Interviewer: A phenylalanine on one of the target's strands sits amid this site, with acidic residues to one side and leucines to the other. The target is an orotidine 5'-phosphate decarboxylase family protein from Oenococcus oeni: MKLQAAIDRRSLQETIELAKKLDPIIDIVEIGTSAIKDFGFAALKNLKSEFHHAEILFDIKTNDEGDYEFKSGYKAGADILTVMGAMDLSTLKKTYQVSQDFHRDMFIDLMAMK

The binder is a nanobody, numbered sequentially, and starts as: EVQLQESGGGLVQAGGSLRLSCAASGSTSNIIQMGWYRQAPGKQREVVAVISTKGYTRYVDSVKGRFTISRDNAKNTVYLQMNSLKPEDTAVYYCNVVVLSDDFRSEWGKGTLVTVSS

Predicted complex (target, then binder):
Amino acid sequence: MKLQAAIDRRSLQETIELAKKLDPIIDIVEIGTSAIKDFGFAALKNLKSEFHHAEILFDIKTNDEGDYEFKSGYKAGADILTVMGAMDLSTLKKTYQVSQDFHRDMFIDLMAMK
Amino acid sequence: EVQLQESGGGLVQAGGSLRLSCAASGSTSNIIQMGWYRQAPGKQREVVAVISTKGYTRYVDSVKGRFTISRDNAKNTVYLQMNSLKPEDTAVYYCNVVVLSDDFRSEWGKGTLVTVSS
Repeated sequence: MKLQAAIDRRSLQETIELAKKLDPIIDIVEIGTSAIKDFGFAALKNLKSEFHHAEILFDIKTNDEGDYEFKSGYKAGADILTVMGAMDLSTLKKTYQVSQDFHRDMFIDLMAMK
Repeated sequence: EVQLQESGGGLVQAGGSLRLSCAASGSTSNIIQMGWYRQAPGKQREVVAVISTKGYTRYVDSVKGRFTISRDNAKNTVYLQMNSLKPEDTAVYYCNVVVLSDDFRSEWGKGTLVTVSS
């Protein structure tokens, strides 16, 4: 079982500091959707290069533009990106293909699926 | 194409534990995600816990710290360990898988009843 923790709704500096403190302790550090919207990939781009143990998840909850958003997130250092499961099949297929092209992981957010 | 068999439901006292199992068979190489949902009488089906093939998990807030999802990739089986059960956990629990084949599909089990008595 992997240990994981999410960071959201904090300042950029607090987010970076917490992520680096968690890295040696847990398996997955998640950067929450609000944090991604607040800071953007440019501010978070170098965080993964400072990790030595954990995987980093960006909870971007992609609902369209899946090709662009997943490429941008993986280039910014994400090991795992999220996509909304209730979205159209083309978005799911595009995000899956990008995850395979980058040899990275994805998670389909089913919270809204019936 | 993918067949799901749940087990492990039953009647348990509040504070007790149950372990649900769901074995997937058939075209299982295309399963990319597995999970548990539940539906209480008169309510909509809700997610309980989901796990990716790489082991990332997500839980609904009401079960965090009490429920644990895990999977055995070799057996294509997902488990839900439910501890500190409460009467509000009473529901039919459904196994779900997300399958990538020609189309993305959700496949559902028939469900297993969990009843938590006060």

Designer: That residue is the target's Phe107, covered by the binder's CDR2, while CDR3 reaches a neighboring helix. Every structure and binding outcome here is a prediction, with nothing measured.

Interviewer: Would you expect R58I/F104Q to loosen the hold?

Designer: Yes, the predicted hold loosens. In CDR2, Arg58 forms salt bridges with the target's Glu30, Asp59 and Asp109, while isoleucine only rests against Phe107. In CDR3, glutamine gives up Phe104's packing around the target's Leu89, Leu92 and Tyr96, and the pose shifts.

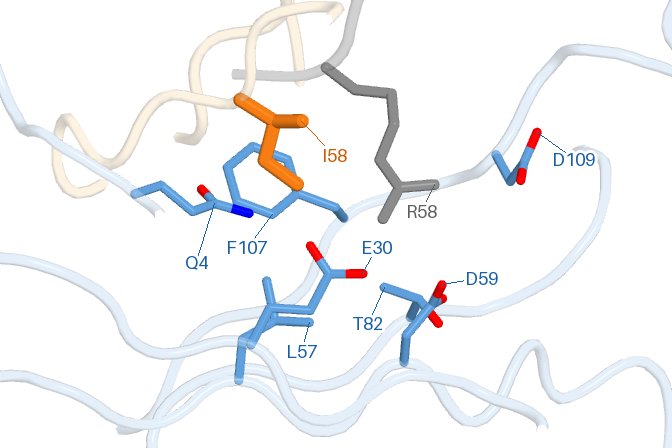
R58I near the target's Glu30, Asp59 and Phe107, with the old side chain gray, the new orange and target residues blue. In every panel, a dashed line is a polar contact in that particular model; only those that persist from model to model count as bonds in the text.

Interviewer: I32K/T57V/R58V: keep or toss?

Designer: Toss; predicted binding worsens. The salt bridges go again, and Val57 keeps only the backbone hydrogen bond to the target's Gln4. Lys32, in CDR1, hardly reaches the target.

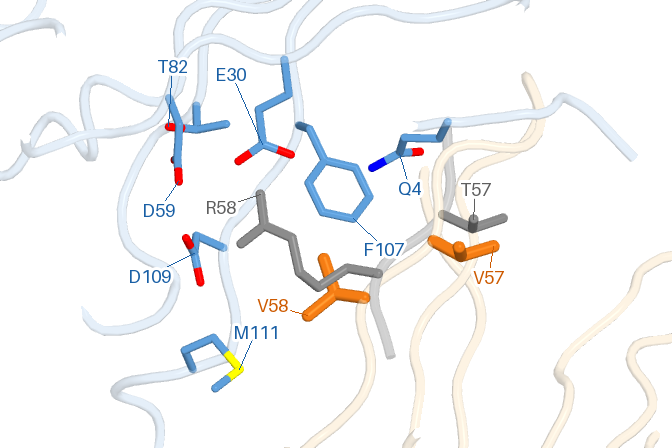
R58V and T57V near the target's Gln4, Glu30 and Asp59.

Interviewer: How would binding shift with Q33E/S52D?

Designer: It would likely weaken. Both positions keep their contacts, including CDR1 residue 33's hydrogen bond to the target's Ile108 backbone, though framework Tyr37 loses the target's Leu110. Added negative charge near the target's Asp105 may be the cost.

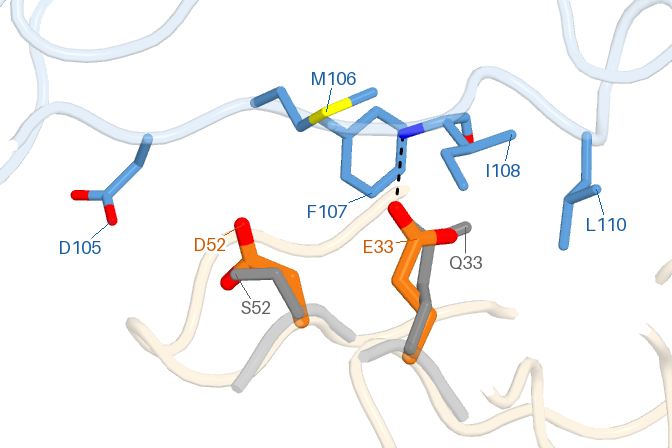
Q33E and S52D beside the target's Asp105, Phe107 and Ile108.

Interviewer: Would S52I/F104L loosen the hold?

Designer: No, the modelled hold is about the same. Ile52 adds packing on the target's Asp105, while the smaller Leu104 retains just Leu92 and Lys93. Gains and losses may cancel, and the starting design remains the baseline.

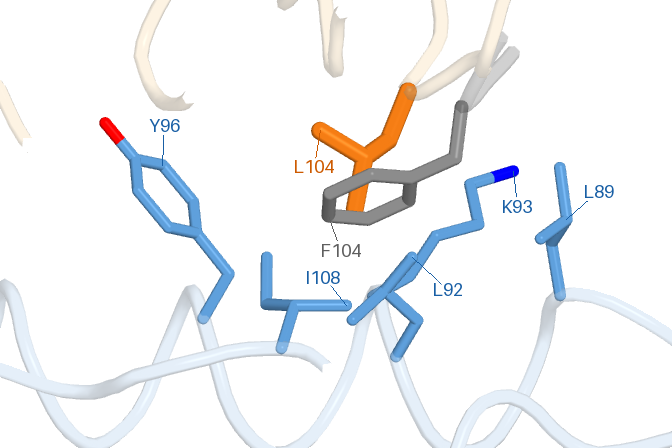
F104L facing the target's Leu92, Lys93 and Tyr96.

Interviewer: Keep or toss Q33I/S106F?

Designer: Toss; predicted binding is far worse, with no reliable pose. Isoleucine's side chain cannot hydrogen-bond to the target's Ile108 backbone as glutamine can. The new bulk at CDR3 position 106, previously on the fringe, could also matter.

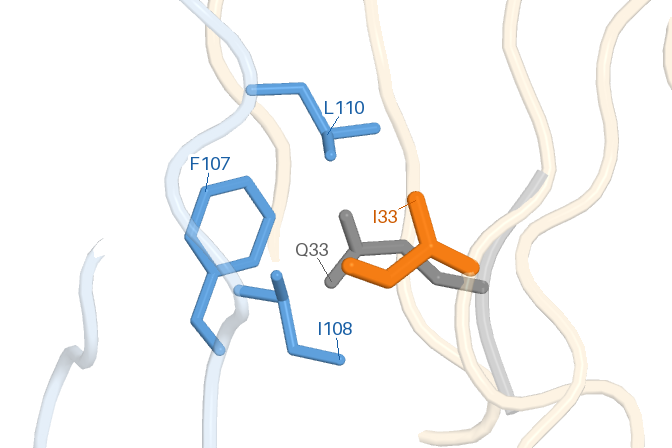
Q33I laid onto the earlier pose, near the target's Phe107 and Ile108.

Interviewer: What would Y56F/R58M do to binding?

Designer: It would likely weaken sharply, and the binder cannot be placed with confidence. The changes remove Tyr56's hydroxyl and Arg58's charge, both CDR2 partners of the target's Glu30.

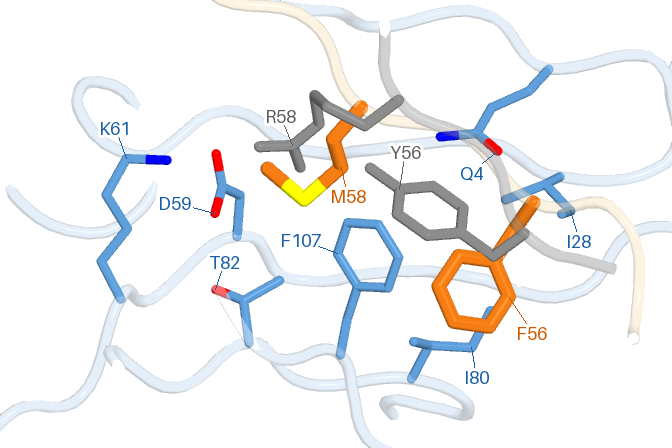
Y56F and R58M near the target's Gln4, Asp59 and Phe107.

Interviewer: Would you expect Y56R/V98F/D102G to loosen the hold?

Designer: No, the predicted hold tightens, making this the baseline. Arg56 trades tyrosine's bond to the target's Glu30 for salt bridges with Glu55 and Asp105. In CDR3, the larger Phe98 covers the target's Ile108 as well as Leu110, while Gly102 loses a backbone bond to Lys93. No single change can take the credit.

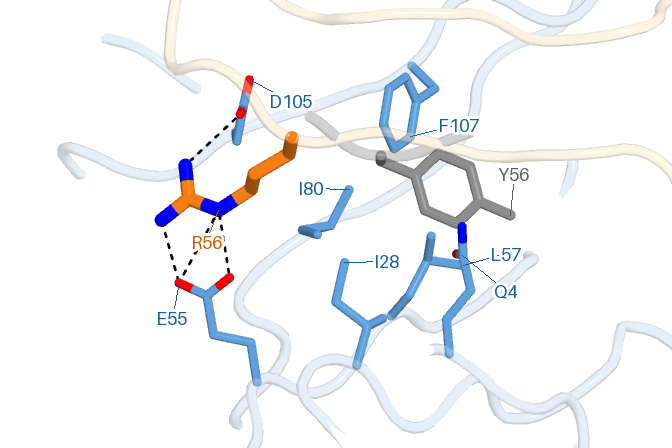
Y56R near the target's Glu55, Ile80 and Asp105.

Interviewer: I32Q/R58G/G102S: keep or toss?

Designer: Toss; computed binding falls steeply and no trustworthy pose emerges. Glycine erases Arg58's salt bridges and packing, and polar glutamine replaces an isoleucine now lying against the target's Tyr96. Position 102 had little contact to lose.

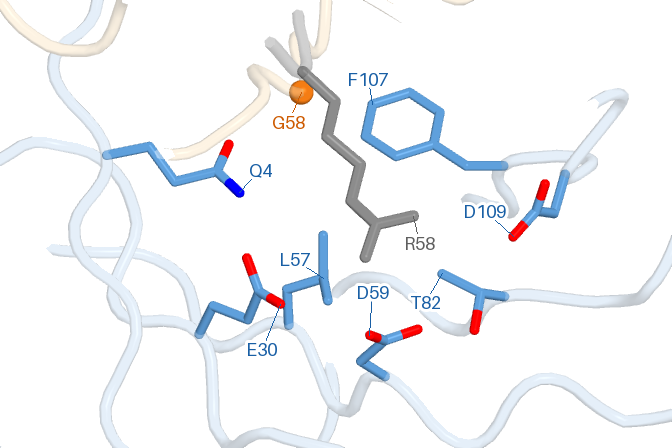
R58G near the target's Glu30, Asp59 and Asp109.

Interviewer: How would binding shift with I32M/G102Y?

Designer: It would probably not shift much. Met32 keeps the target's Tyr96 and adds Ile108, Tyr102 only grazes the helix, and Arg58 loses its bridge to Asp109. The baseline stands.

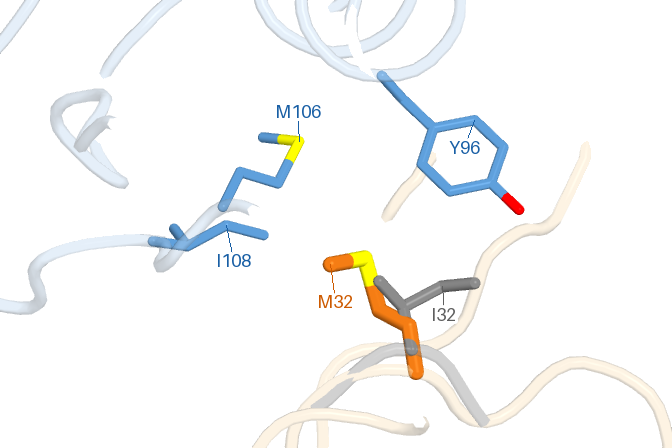
I32M beside the target's Tyr96 and Ile108.

Interviewer: Would I32V/F104M loosen the hold?

Designer: No, it is predicted to tighten, and both changes carry forward. Val32 still meets the target's Tyr96. Met104 packs against Leu89 and Leu92, where phenylalanine touched Leu92, Lys93 and Tyr96. Its flexibility may help neighbors settle, since Phe98 gains the target's Leu92 and Leu100 gains Lys93.

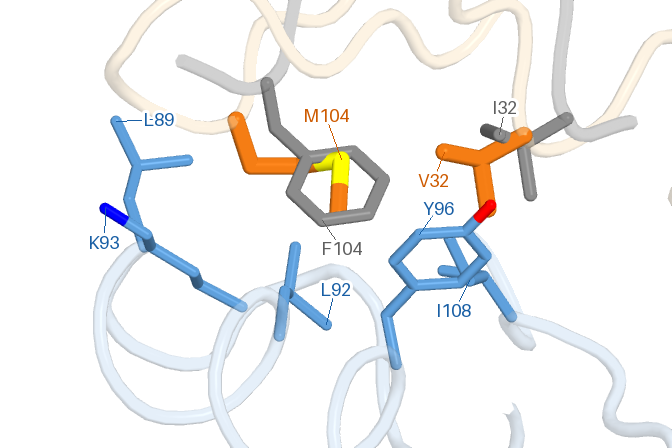
F104M and I32V near the target's Leu89, Leu92 and Tyr96.

Interviewer: Keep or toss V32I/R58E/N96S?

Designer: Toss; modelled binding is much worse, with no dependable pose. Glu58 brings negative charge to a position facing the target's Glu30 and Asp59, so repulsion is the likely reason. Ile32 was tolerated earlier, and the binder's Asn96 only brushed the target's Leu110.

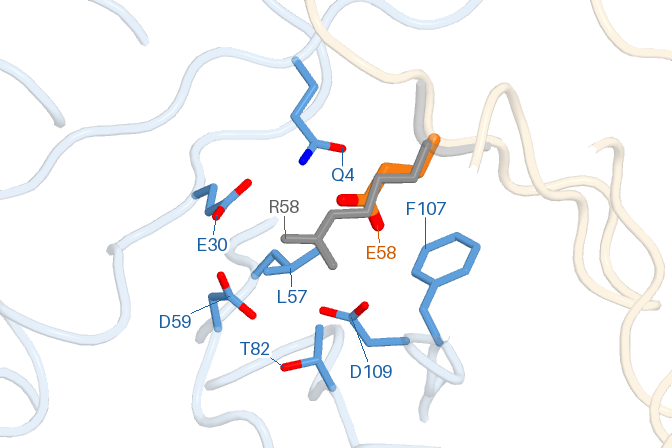
R58E near the target's Glu30, Asp59 and Phe107.

Interviewer: How would binding respond to R56P/F98Y?

Designer: It would likely weaken. Pro56 still packs against the target's Ile80 and Phe107 but offers Glu55 and Asp105 no polar partner. Tyr98 keeps its packing and adds a hydrogen bond to the target's Gly85 backbone, so I suspect the proline.

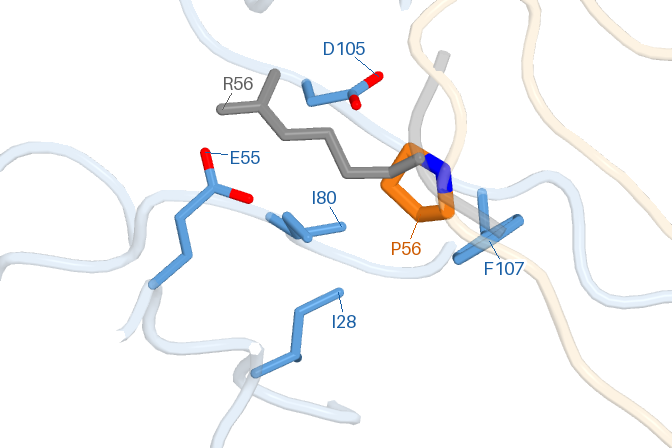
R56P near the target's Glu55, Asp105 and Phe107.

Interviewer: Would you expect F98R/L100I/G102N to loosen the hold?

Designer: Yes, greatly, in the prediction. Arg98 also bonds to the target's Gly85 but abandons Leu92 and Leu110, and a charge probably suits that oily patch poorly. Ile100 keeps its helix contacts and adds Leu92, while Asn102 loses the backbone bond to Lys93 that glycine makes in this baseline.

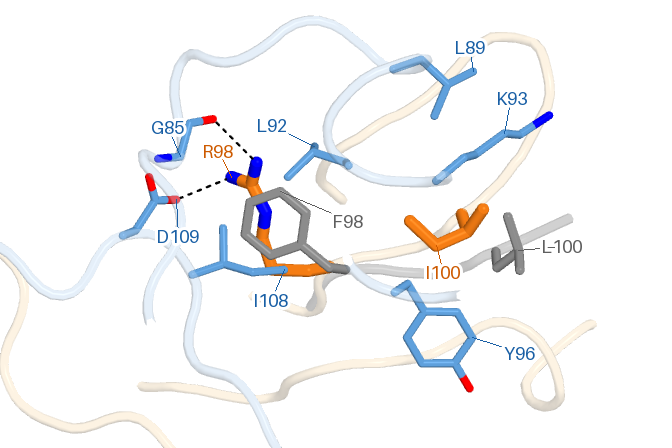
F98R and L100I near the target's Gly85, Leu92 and Ile108.

Interviewer: R56N/L100F: keep or toss?

Designer: Keep; predicted binding improves, giving a new baseline. Asn56 exchanges salt bridges for hydrogen bonds to the target's Lys2 and Asp105, so positive charge seems dispensable there. Phe100 meets the target's Lys93 and Tyr96 as leucine did, perhaps more broadly. Either change could be responsible.

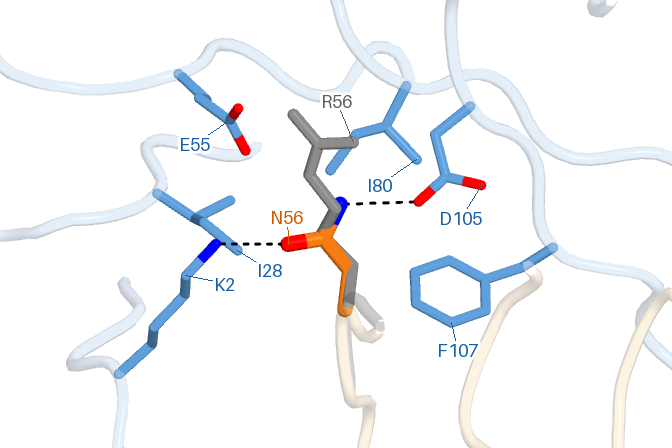
R56N near the target's Lys2, Asp105 and Phe107.

Interviewer: How would binding shift with S101N/R105I?

Designer: It would probably stay about level, so the baseline stands. Neither CDR3 position touches the target consistently before or after, though the binder's Asn30 loses a hydrogen bond to the target's Tyr96.

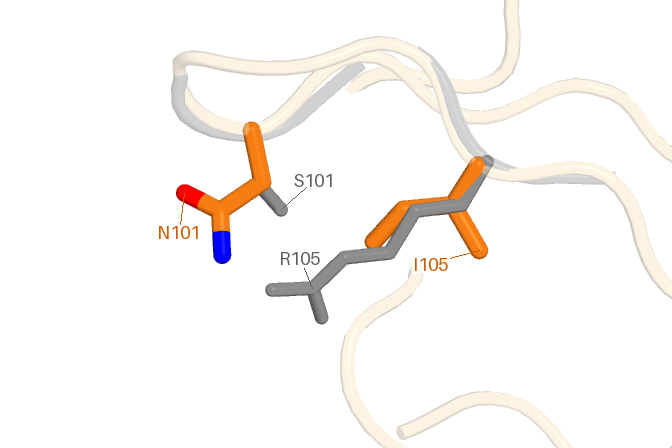
S101N and R105I, with no target residue close enough to draw.

Interviewer: Would S52D/F100P loosen the hold?

Designer: Yes, the predicted hold loosens drastically, leaving no credible pose. Ser52 hydrogen-bonds to the target's Asp105, which aspartate would probably repel. Proline also removes the ring lying against the target's Lys93 and Tyr96 and may distort CDR3.

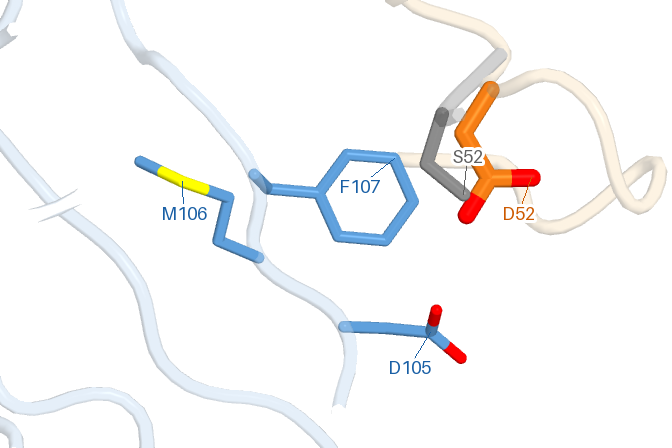
S52D beside the target's Asp105 and Phe107.

Interviewer: Which design comes out best overall?

Designer: The one carrying I32V/Y56N/V98F/L100F/D102G/F104M. It is predicted to bind far better than the start, with a confidently modelled interface: EVQLQESGGGLVQAGGSLRLSCAASGSTSNIVQMGWYRQAPGKQREVVAVISTKGNTRYVDSVKGRFTISRDNAKNTVYLQMNSLKPEDTAVYYCNVFVFSGDMRSEWGKGTLVTVSS

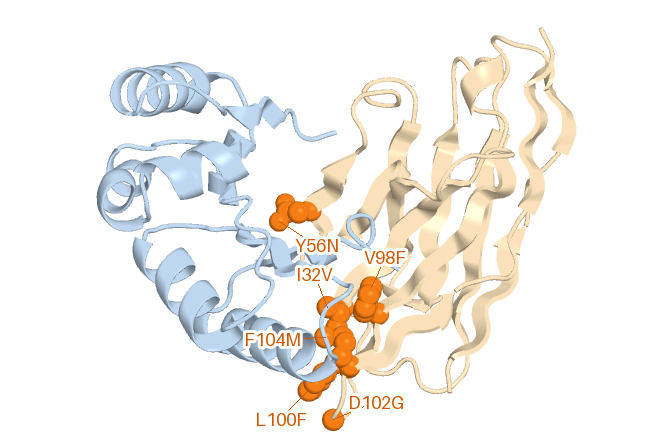
The final complex, with the target pale blue, the binder pale orange and side chains that differ from the start as orange spheres.

Interviewer: What does this target want from a binder?

Designer: The predictions favor polar side chains around its Phe107. Keep the binder's Arg58 against the target's Glu30 and Asp59: every variant replacing it fares worse, although none changes it alone. They favor Asn56 and Ser52 bonding to the target's Asp105, and Gln33 bonding to its Ile108 backbone.

Toward the helix, they favor hydrophobic side chains: the binder's Phe98 over the target's Leu92, Ile108 and Leu110, with Val32, Phe100 and Met104 gathered around the target's Tyr96. Binder positions 101 and 105 appear tolerant. With the caveat that changes always come in groups, avoid acids at 52 and 58, arginine at 98, glutamine at 104, and proline at 56 or 100.